# Reshaping a minibinder against a HigA antidote protein

The target was a HigA family addiction module antidote protein from Lactobacillales, possibly a single domain of it.

Target sequence: MLHRENKIKEYHTSSAADLLKEVMDYYDITQKDLAARIGVSQKNISDILNRKRFLTEVLALRIEKIMGISSKLLLALDSNYKLNLAKANINN

The site was a mostly helical surface, with a hydrophobic patch around leucine side chains and a border of tyrosines and acidic residues. The starting design, an 86-residue minibinder, met it mainly through helices 1 and 3.

Starting binder: GEEEEIFEAGREMSELIIEFMRELAKAETPEDRAAVYRYNARRFKRKFGDRDKRLARPYLRLARRLFRSAHDENGDDDDIEFLEEQ

Predicted complex (target, then binder):
């Protein structure tokens, strides 16, 4: 019964944080710069990048407007990441 | 300008990545994952194999991570070579 969940558990999945890190690194955007541009605290950005919290729809849209990253992709990455995390936790 | 080209390349890559993720979520067997992998590797190569990779580099790096996570045991030698940095 529970052994069927093992089909996906070994994949490392990307989250919105992973794409944000890559884009910020490529364009030399600091956490401070991003926080200032989208109107949140630097702590909020740090928490998102460390997966302590996930993007809201509003934040994803603000990031898209400022950085050109698809908000649809950002939200899809976080949704998929949370689903895979939940699947891993169900095993034991 | 350059920013508009980056946005458009990012949009195109984003749509392909979203679909790839959906197909991986449906894949239940190693054979299904291998089929999803090969289909999407060919699709990405067709769309971006000859393009200037600098325009979509962060998205290409994301795509490479997704292919590697799906590819643990089913890789072909050339399927994602176009995604490697030179």
């Amino acid at each position: 019964m529970l052994h069927r969940e093992n089909k996906i558990k070994e994949y490392h999945t990307s989250s919105a944080a992973d794409l944000l890190k890559e884009v910020m690194d490529y364009y030399d955007i600091t956490q401070k710069d991003l926080a200032a541009r989208i109107g949140v605290s630097q702590k909020n950005i740090s928490d998102i990048l460390n997966r302590k919290r996930f993007l809201t729809e509003v934040l994803a849209l603000r990031i898209e407007k400022i950085m050109g990253i698809s908000s649809k992709l950002l939200l899809a990455l976080d949704s998929n990441y949370k689903l895979n995390l939940a699947k891993a936790n169900i095993n034991n | 300008g350059e920013e508009e080209e980056i946005f458009e390349a990012g949009r195109e890559m984003s749509e392909l990545i979203i679909e790839f993720m959906r197909e991986l979520a449906k894949a239940e067997t190693p054979e299904d994952r291998a089929a999803v992998y090969r289909y999407n590797a060919r699709r990405f190569k067709r769309k971006f194999g000859d393009r200037d990779k600098r325009l979509a580099r962060p998205y290409l790096r994301l795509a490479r991570r997704l292919f590697r996570s799906a590819h643990d045991e089913n890789g072909d030698d050339d399927d994602i070579e176009f995604l490697e940095e030179q």

All structures and binding outcomes here came from a predictive model, and none was measured. Each round changed the incumbent, the best binder up to that point, and was judged against it.

## Round 1: S69H

S69H was predicted to be neutral. In binder helix 3, the serine had grazed target His12, whereas the histidine lay against target Tyr11. The added contact brought no advantage, and the starting design stayed.

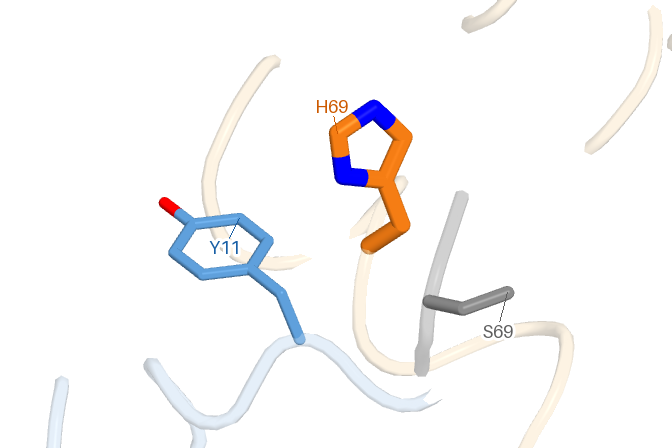
S69H near target Tyr11, with the old binder laid onto the new pose, the old side chain gray, the new one orange and target residues blue. Here and below, any dashes link polar atoms that lie close in one sampled model; the text follows the consensus of the predictions, so the two can differ.

## Round 2: S14H

S14H ranked lower and was dropped. The helix 1 serine had sat against target Leu73, and with histidine the model could not place the binder reliably. A ring may have been too bulky for so close an approach.

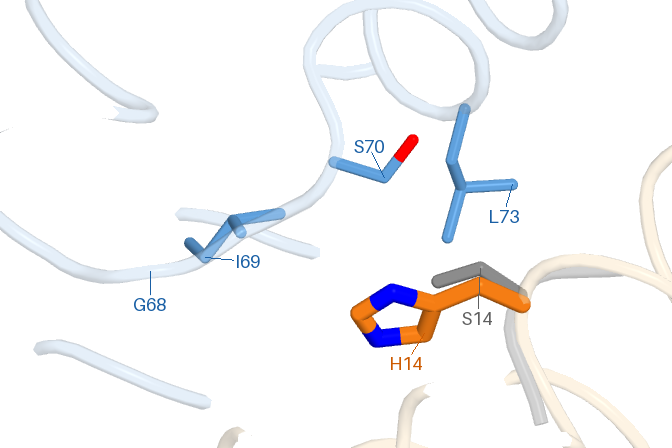
S14H with target Gly68, Ile69, Ser70 and Leu73.

## Round 3: L24I, E28R, L62K and L66I

Together, L24I, E28R, L62K and L66I gave a large predicted loss, with no trustworthy binding geometry. Binder positions 24 and 28 had made no persistent contact, and Leu66 had only brushed target Ser14. Binder Leu62, in helix 3, had rested on target Leu19 and Leu77. Putting a charge into that greasy patch was the likeliest cause, though it was not tested alone.

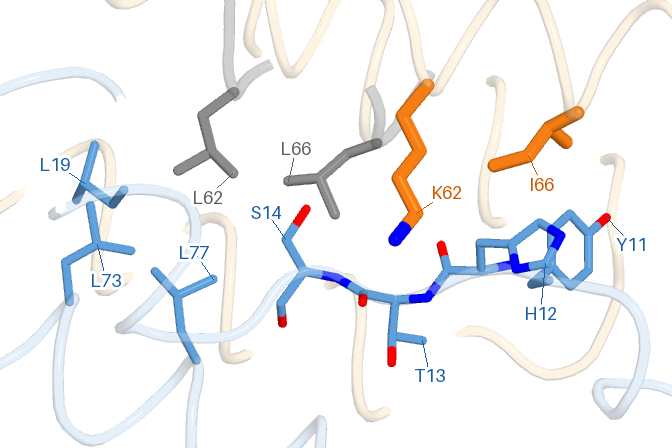
L62K and L66I, laid onto the earlier design's pose, near target Ser14, Leu19, Leu73 and Leu77.

## Round 4: I17Y, R57K, R65Q and D72A

The set I17Y, R57K, R65Q and D72A came out behind in the prediction, and its placement was uncertain. Binder Ile17 had contacted target Leu73, binder Arg57 had contacted target Tyr26, and binder Asp72 had lacked a regular partner. Glutamine could not reproduce the salt bridges from binder Arg65 to target Asp18 and Glu22, but the four effects were inseparable.

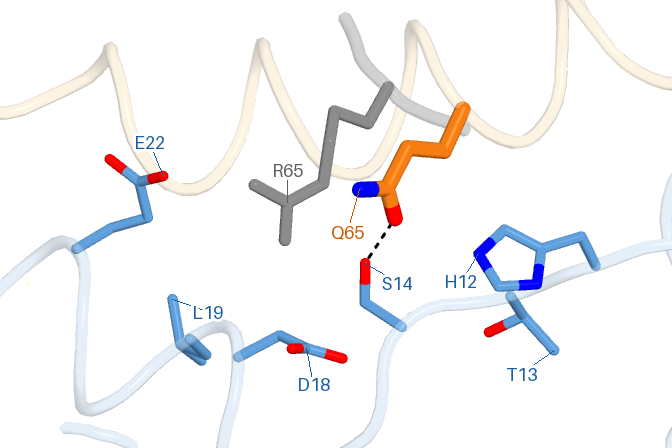
R65Q with target Ser14, Asp18, Leu19 and Glu22.

## Round 5: S69Q

S69Q left the ranking essentially unchanged and was not kept. The longer side chain skimmed target His12, Thr13 and Asn84, while binder Arg65 lost its salt bridge to target Asp18. Position 69 seemed tolerant of different polar residues.

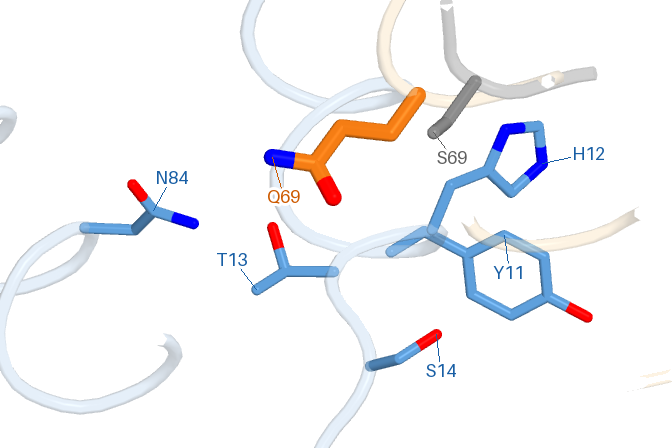
S69Q with target His12, Thr13 and Asn84.

## Round 6: R61N

The predicted effect of R61N was positive, and it became the incumbent. The helix 3 arginine had formed a salt bridge with target Glu22, which asparagine hardly reached. Binder Arg65 meanwhile exchanged its bridge to target Asp18 for a hydrogen bond to target Ser14. These contacts did not readily explain the improvement.

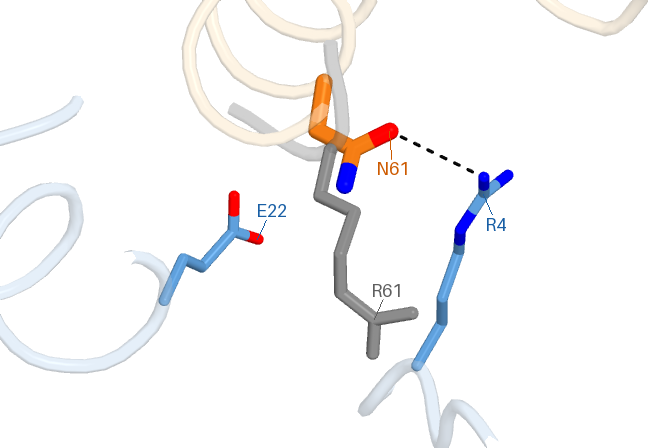
R61N with target Arg4 and Glu22.

## Round 7: I18N, L62V, S69H and D72N

Combining I18N, L62V, S69H and D72N was predicted to be strongly deleterious, and the binder shifted. Binder Asn18 still met target Lys72 and Leu73, but offered a polar amide in place of hydrocarbon. The shorter binder Val62 kept target Leu19 while losing target Leu73 and Leu77, and the new residues at 69 and 72 only grazed target Tyr11. Poorer hydrophobic coverage plausibly accounted for the loss.

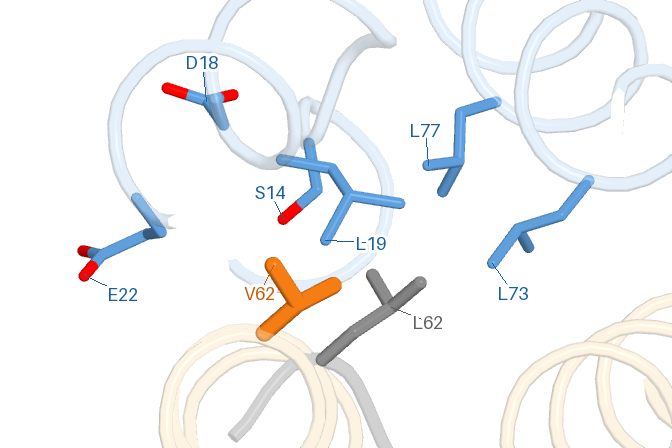
L62V with target Leu19, Leu73 and Leu77.

## Round 8: P58I

P58I ranked higher and was carried forward. Isoleucine kept the proline's contacts with target Glu22 and Tyr26, though not Val23, and the binder settled differently. In helix 1, binder Arg11 gained a backbone-to-backbone hydrogen bond with target Gly68, and binder Ser14 bonded to the backbone of target Ser70. Binder Arg54 and Arg57 loosened their hold on target Tyr26, and binder Tyr59 left target Leu73. Removing a proline from helix 3 may have allowed better seating against the target loop.

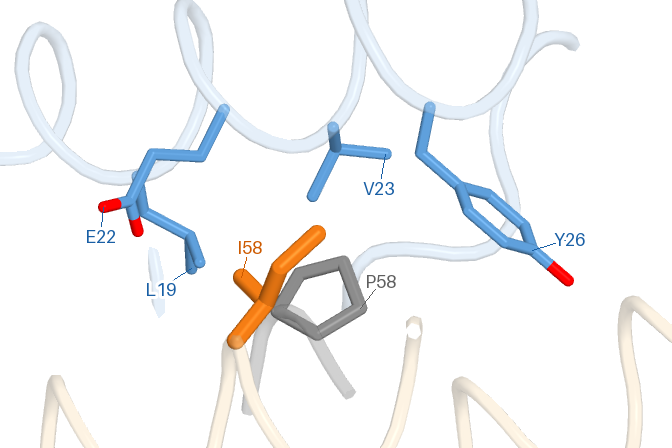
P58I with target Leu19, Glu22, Val23 and Tyr26.

## Round 9: I17Y

On its own, I17Y produced a large predicted loss. Tyrosine still lay against target Leu73, but binder Ser14 lost that leucine, binder Ile18 lost target Lys72, and binder Arg11 lost a salt bridge to target Glu64. Despite new contacts elsewhere, the ring probably disturbed the seating of helix 1, and it may also have contributed in round 4.

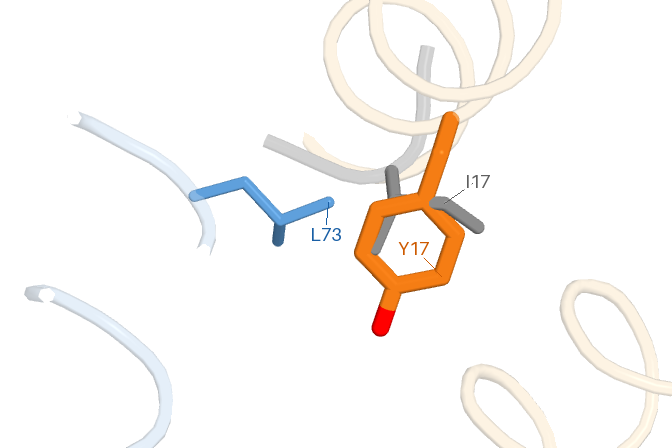
I17Y beside target Leu73.

## Round 10: I6K, G10V, I18L and E73M

I6K, G10V, I18L and E73M came out ahead in the prediction, making a new incumbent. Binder Gly10 had scarcely reached target Gly68, whereas valine met Val23, Tyr26, Tyr27, Gly68 and Ile69 on the target, apparently filling empty space. Binder Lys6 added target Tyr26 to its Tyr27 contact, and binder Leu18 kept the isoleucine's partners.

In helix 3, binder Met73 gave up a salt bridge with target Lys87 but lay along target Leu83, Asn84 and Lys87. Binder Arg11 lost its bonds to target Glu64 and Gly68. The valine was an attractive explanation, but credit belonged to the set.

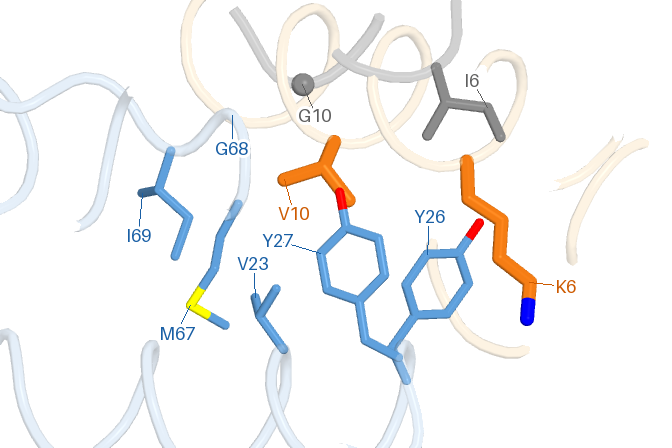
G10V and I6K with target Val23, Tyr26, Tyr27, Gly68 and Ile69.

## Round 11: D52Q

D52Q made no appreciable predicted difference and was set aside. From this binder loop position, glutamine preserved the aspartate's hydrogen bond to target Tyr26, with less packing. The negative charge appeared unnecessary.

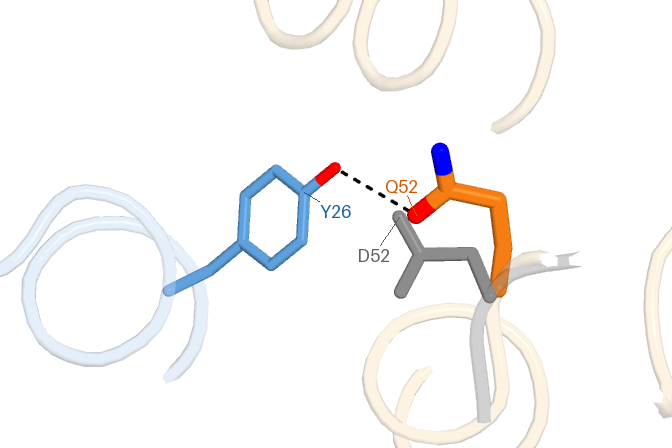
D52Q beside target Tyr26.

## Round 12: L55W

L55W ranked far lower. The helix 3 leucine had touched target Tyr26, and tryptophan spread onto target Val23 and Tyr27 as well. Binder Lys6 and Val10 both lost target Tyr26, and the valine also lost target Val23. The indole seemingly competed for space that helix 1 already used.

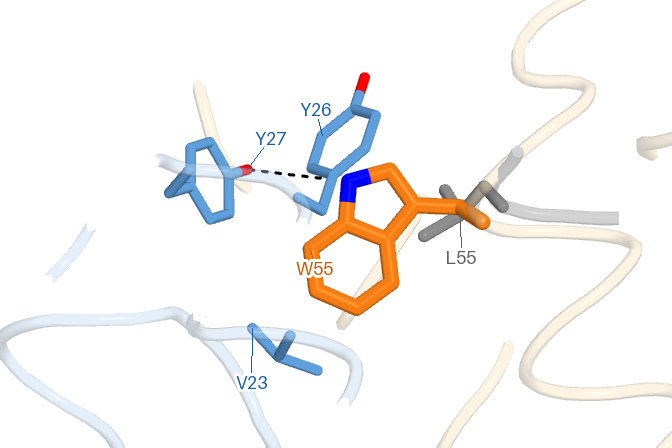
L55W with target Val23, Tyr26 and Tyr27.

## Round 13: L18A, D52L, R54H and M73I

The predicted effect of L18A, D52L, R54H and M73I was strongly negative, and the binder docked differently. Binder Ala18 and Ile73 had no lasting target contacts, and binder Leu52 touched target Tyr26 without being able to hydrogen bond to its hydroxyl. Binder Arg54 had engaged target Asp25 and Tyr26, whereas histidine merely brushed target Ile8. With so many attachments removed, no single change could be blamed.

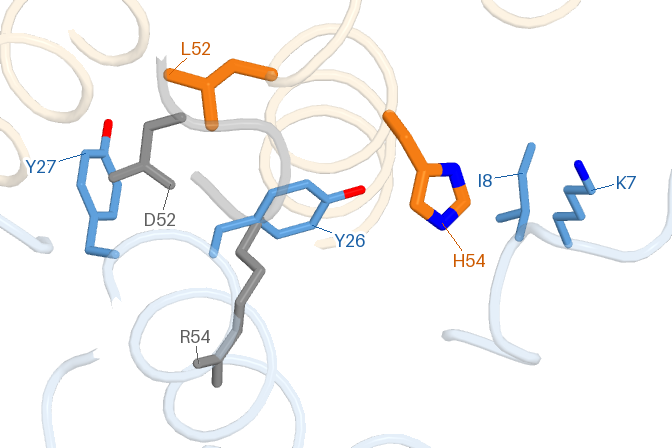
R54H and D52L near target Lys7, Ile8, Tyr26 and Tyr27, with the old binder laid onto the new pose.

## Round 14: R54E

R54E was predicted to be neutral, so arginine stayed. Glutamate retained contact with target Tyr26 but lost both the salt bridge to target Asp25 and the hydrogen bond to its backbone. Tolerance of a charge reversal suggested that those bonds contributed little, and that losing them did not explain round 13.

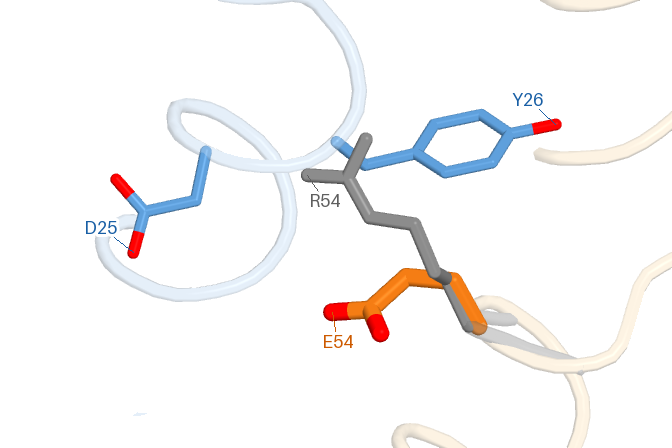
R54E with target Asp25 and Tyr26.

## Round 15: F7R, R11H, Y59F and D72A

F7R, R11H, Y59F and D72A yielded a predicted gain and were all adopted. Binder Arg11 had been only just touching target Gly68; histidine restored the backbone pairing, made a further hydrogen bond to that backbone and leaned on target Ser70. Binder Glu15 also bonded to target Ser70, and binder Ser14 regained contact with target Ser70 and Leu73.

Binder Phe59, lacking the tyrosine's hydroxyl, now met target Leu19, and binder Ala72 grazed target Tyr11. Binder Arg7 kept target Met67 and Gly68 but lost Lys65 and Ile66, while binder Lys6 and Val10 shed some contacts. A better fit to the loop and the leucine patch may have outweighed those losses, though no change was isolated.

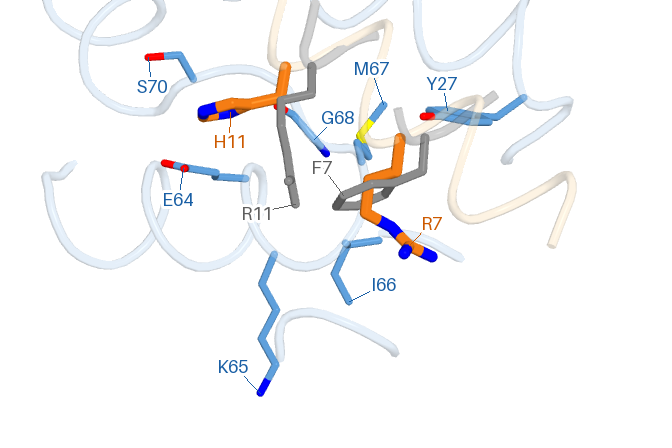
F7R and R11H with target Lys65, Ile66, Met67, Gly68 and Ser70.

## Round 16: H11L, S14Y, R65S and L66Y

H11L, S14Y, R65S and L66Y fell far behind in the prediction. Binder Leu11 touched target Gly68 without hydrogen bonding, and binder Tyr14 spread across the loop but lost the bond to the target Ser70 backbone. Binder Glu15 lost its bond to that serine too.

In helix 3, binder Ser65 traded the salt bridge with target Glu22 for hydrogen bonds to target His12 and Ser14, and binder Tyr66 added target Asn80 to its Leu77 contact. Disruption at the loop was a plausible cause, consistent with the earlier ring at position 14.

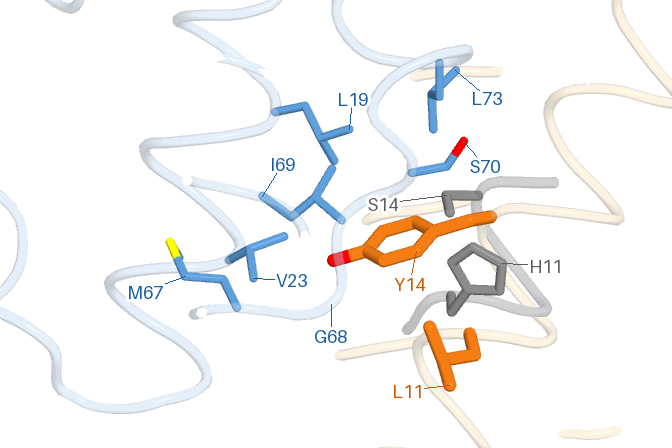
S14Y and H11L with target Gly68, Ile69, Ser70 and Leu73.

## Round 17: E23D

With E23D the ranking held level, and the incumbent stood. Neither acid at this helix 1 position engaged the target consistently, although binder Arg7 lost contact with target Gly68.

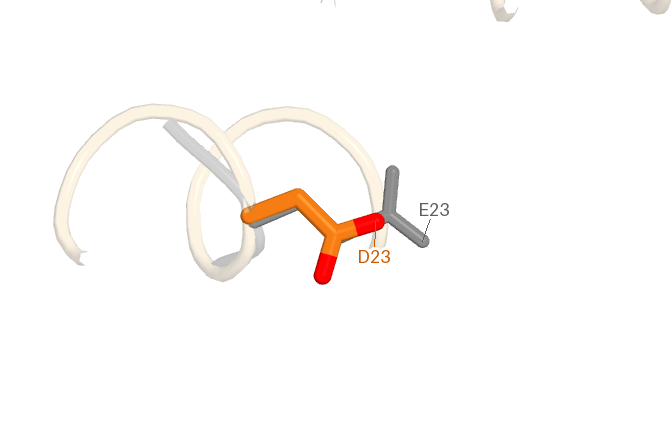
E23D, with no target residue close enough to be drawn.

## Round 18: K26E

K26E brought neither a predicted gain nor a loss, and was not retained. This helix 1 position had no stable target partner before or after, which probably explained its indifference to charge.

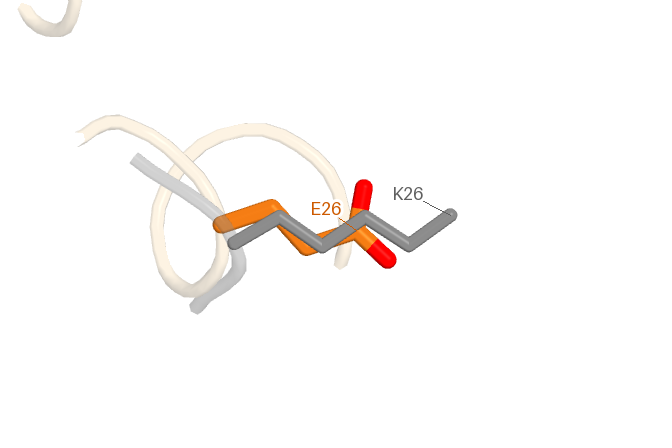
K26E, with no target residue near enough to show.

## Round 19: N61R

N61R ranked level with the incumbent, so asparagine remained. It had made no regular target contact, and arginine restored the salt bridge to target Glu22 without predicted benefit. The preference seen in round 6 thus seemed to depend on the rest of the interface.

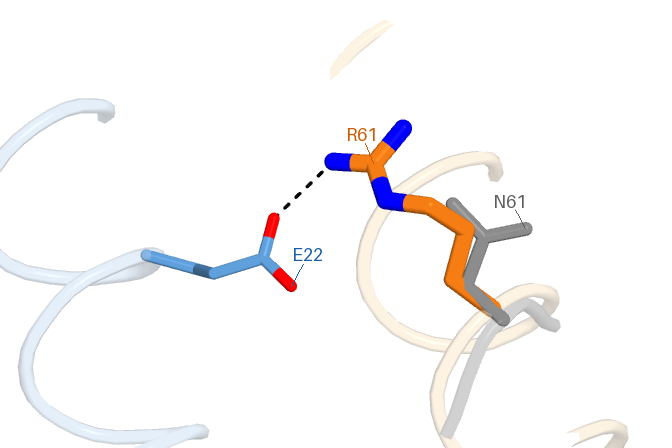
N61R beside target Glu22.

## The final design and what the target favored

The best design was that of round 15, carrying I6K, F7R, G10V, R11H, I18L, P58I, Y59F, R61N, D72A and E73M. It ranked far higher than the start, with a confidently predicted interface.

Final binder: GEEEEKREAVHEMSELILEFMRELAKAETPEDRAAVYRYNARRFKRKFGDRDKRLARIFLNLARRLFRSAHAMNGDDDDIEFLEEQ

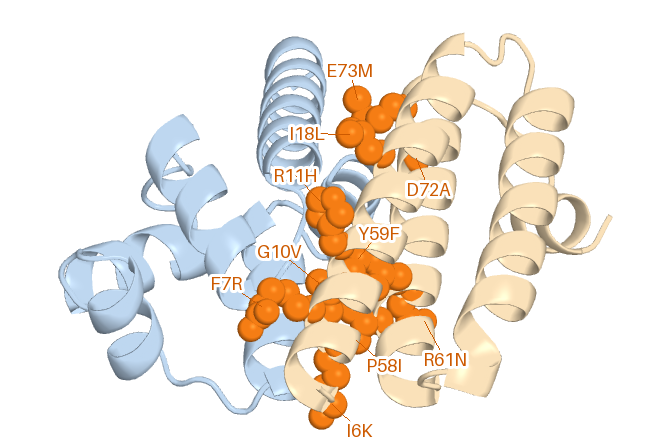
The final complex, with the target pale blue, the binder pale orange and side chains that differ from the start as orange spheres.

The predictions favored a hydrophobic center, with binder Ile17, Leu18, Met21, Phe59, Leu62 and Leu66 covering target Leu19, Leu73, Ala76 and Leu77. Along the target loop from Gly68 to Ser70, they favored a compact hydrophobe at binder position 10, a small serine at 14 and hydrogen bonding from 11 and 15. Around target Tyr26, they favored aliphatic residues at binder positions 55 and 58, with a polar partner at 52. Several of these preferences rested on grouped changes or modelled contacts alone.

Binder positions 23, 26, 54 and 69 tolerated substitution, and the salt bridges from 54 and 61 appeared dispensable. The clearest things to avoid, by prediction, were the bulky rings tried at binder positions 14, 17 and 55, followed less certainly by shorter or polar residues at 18 and 62.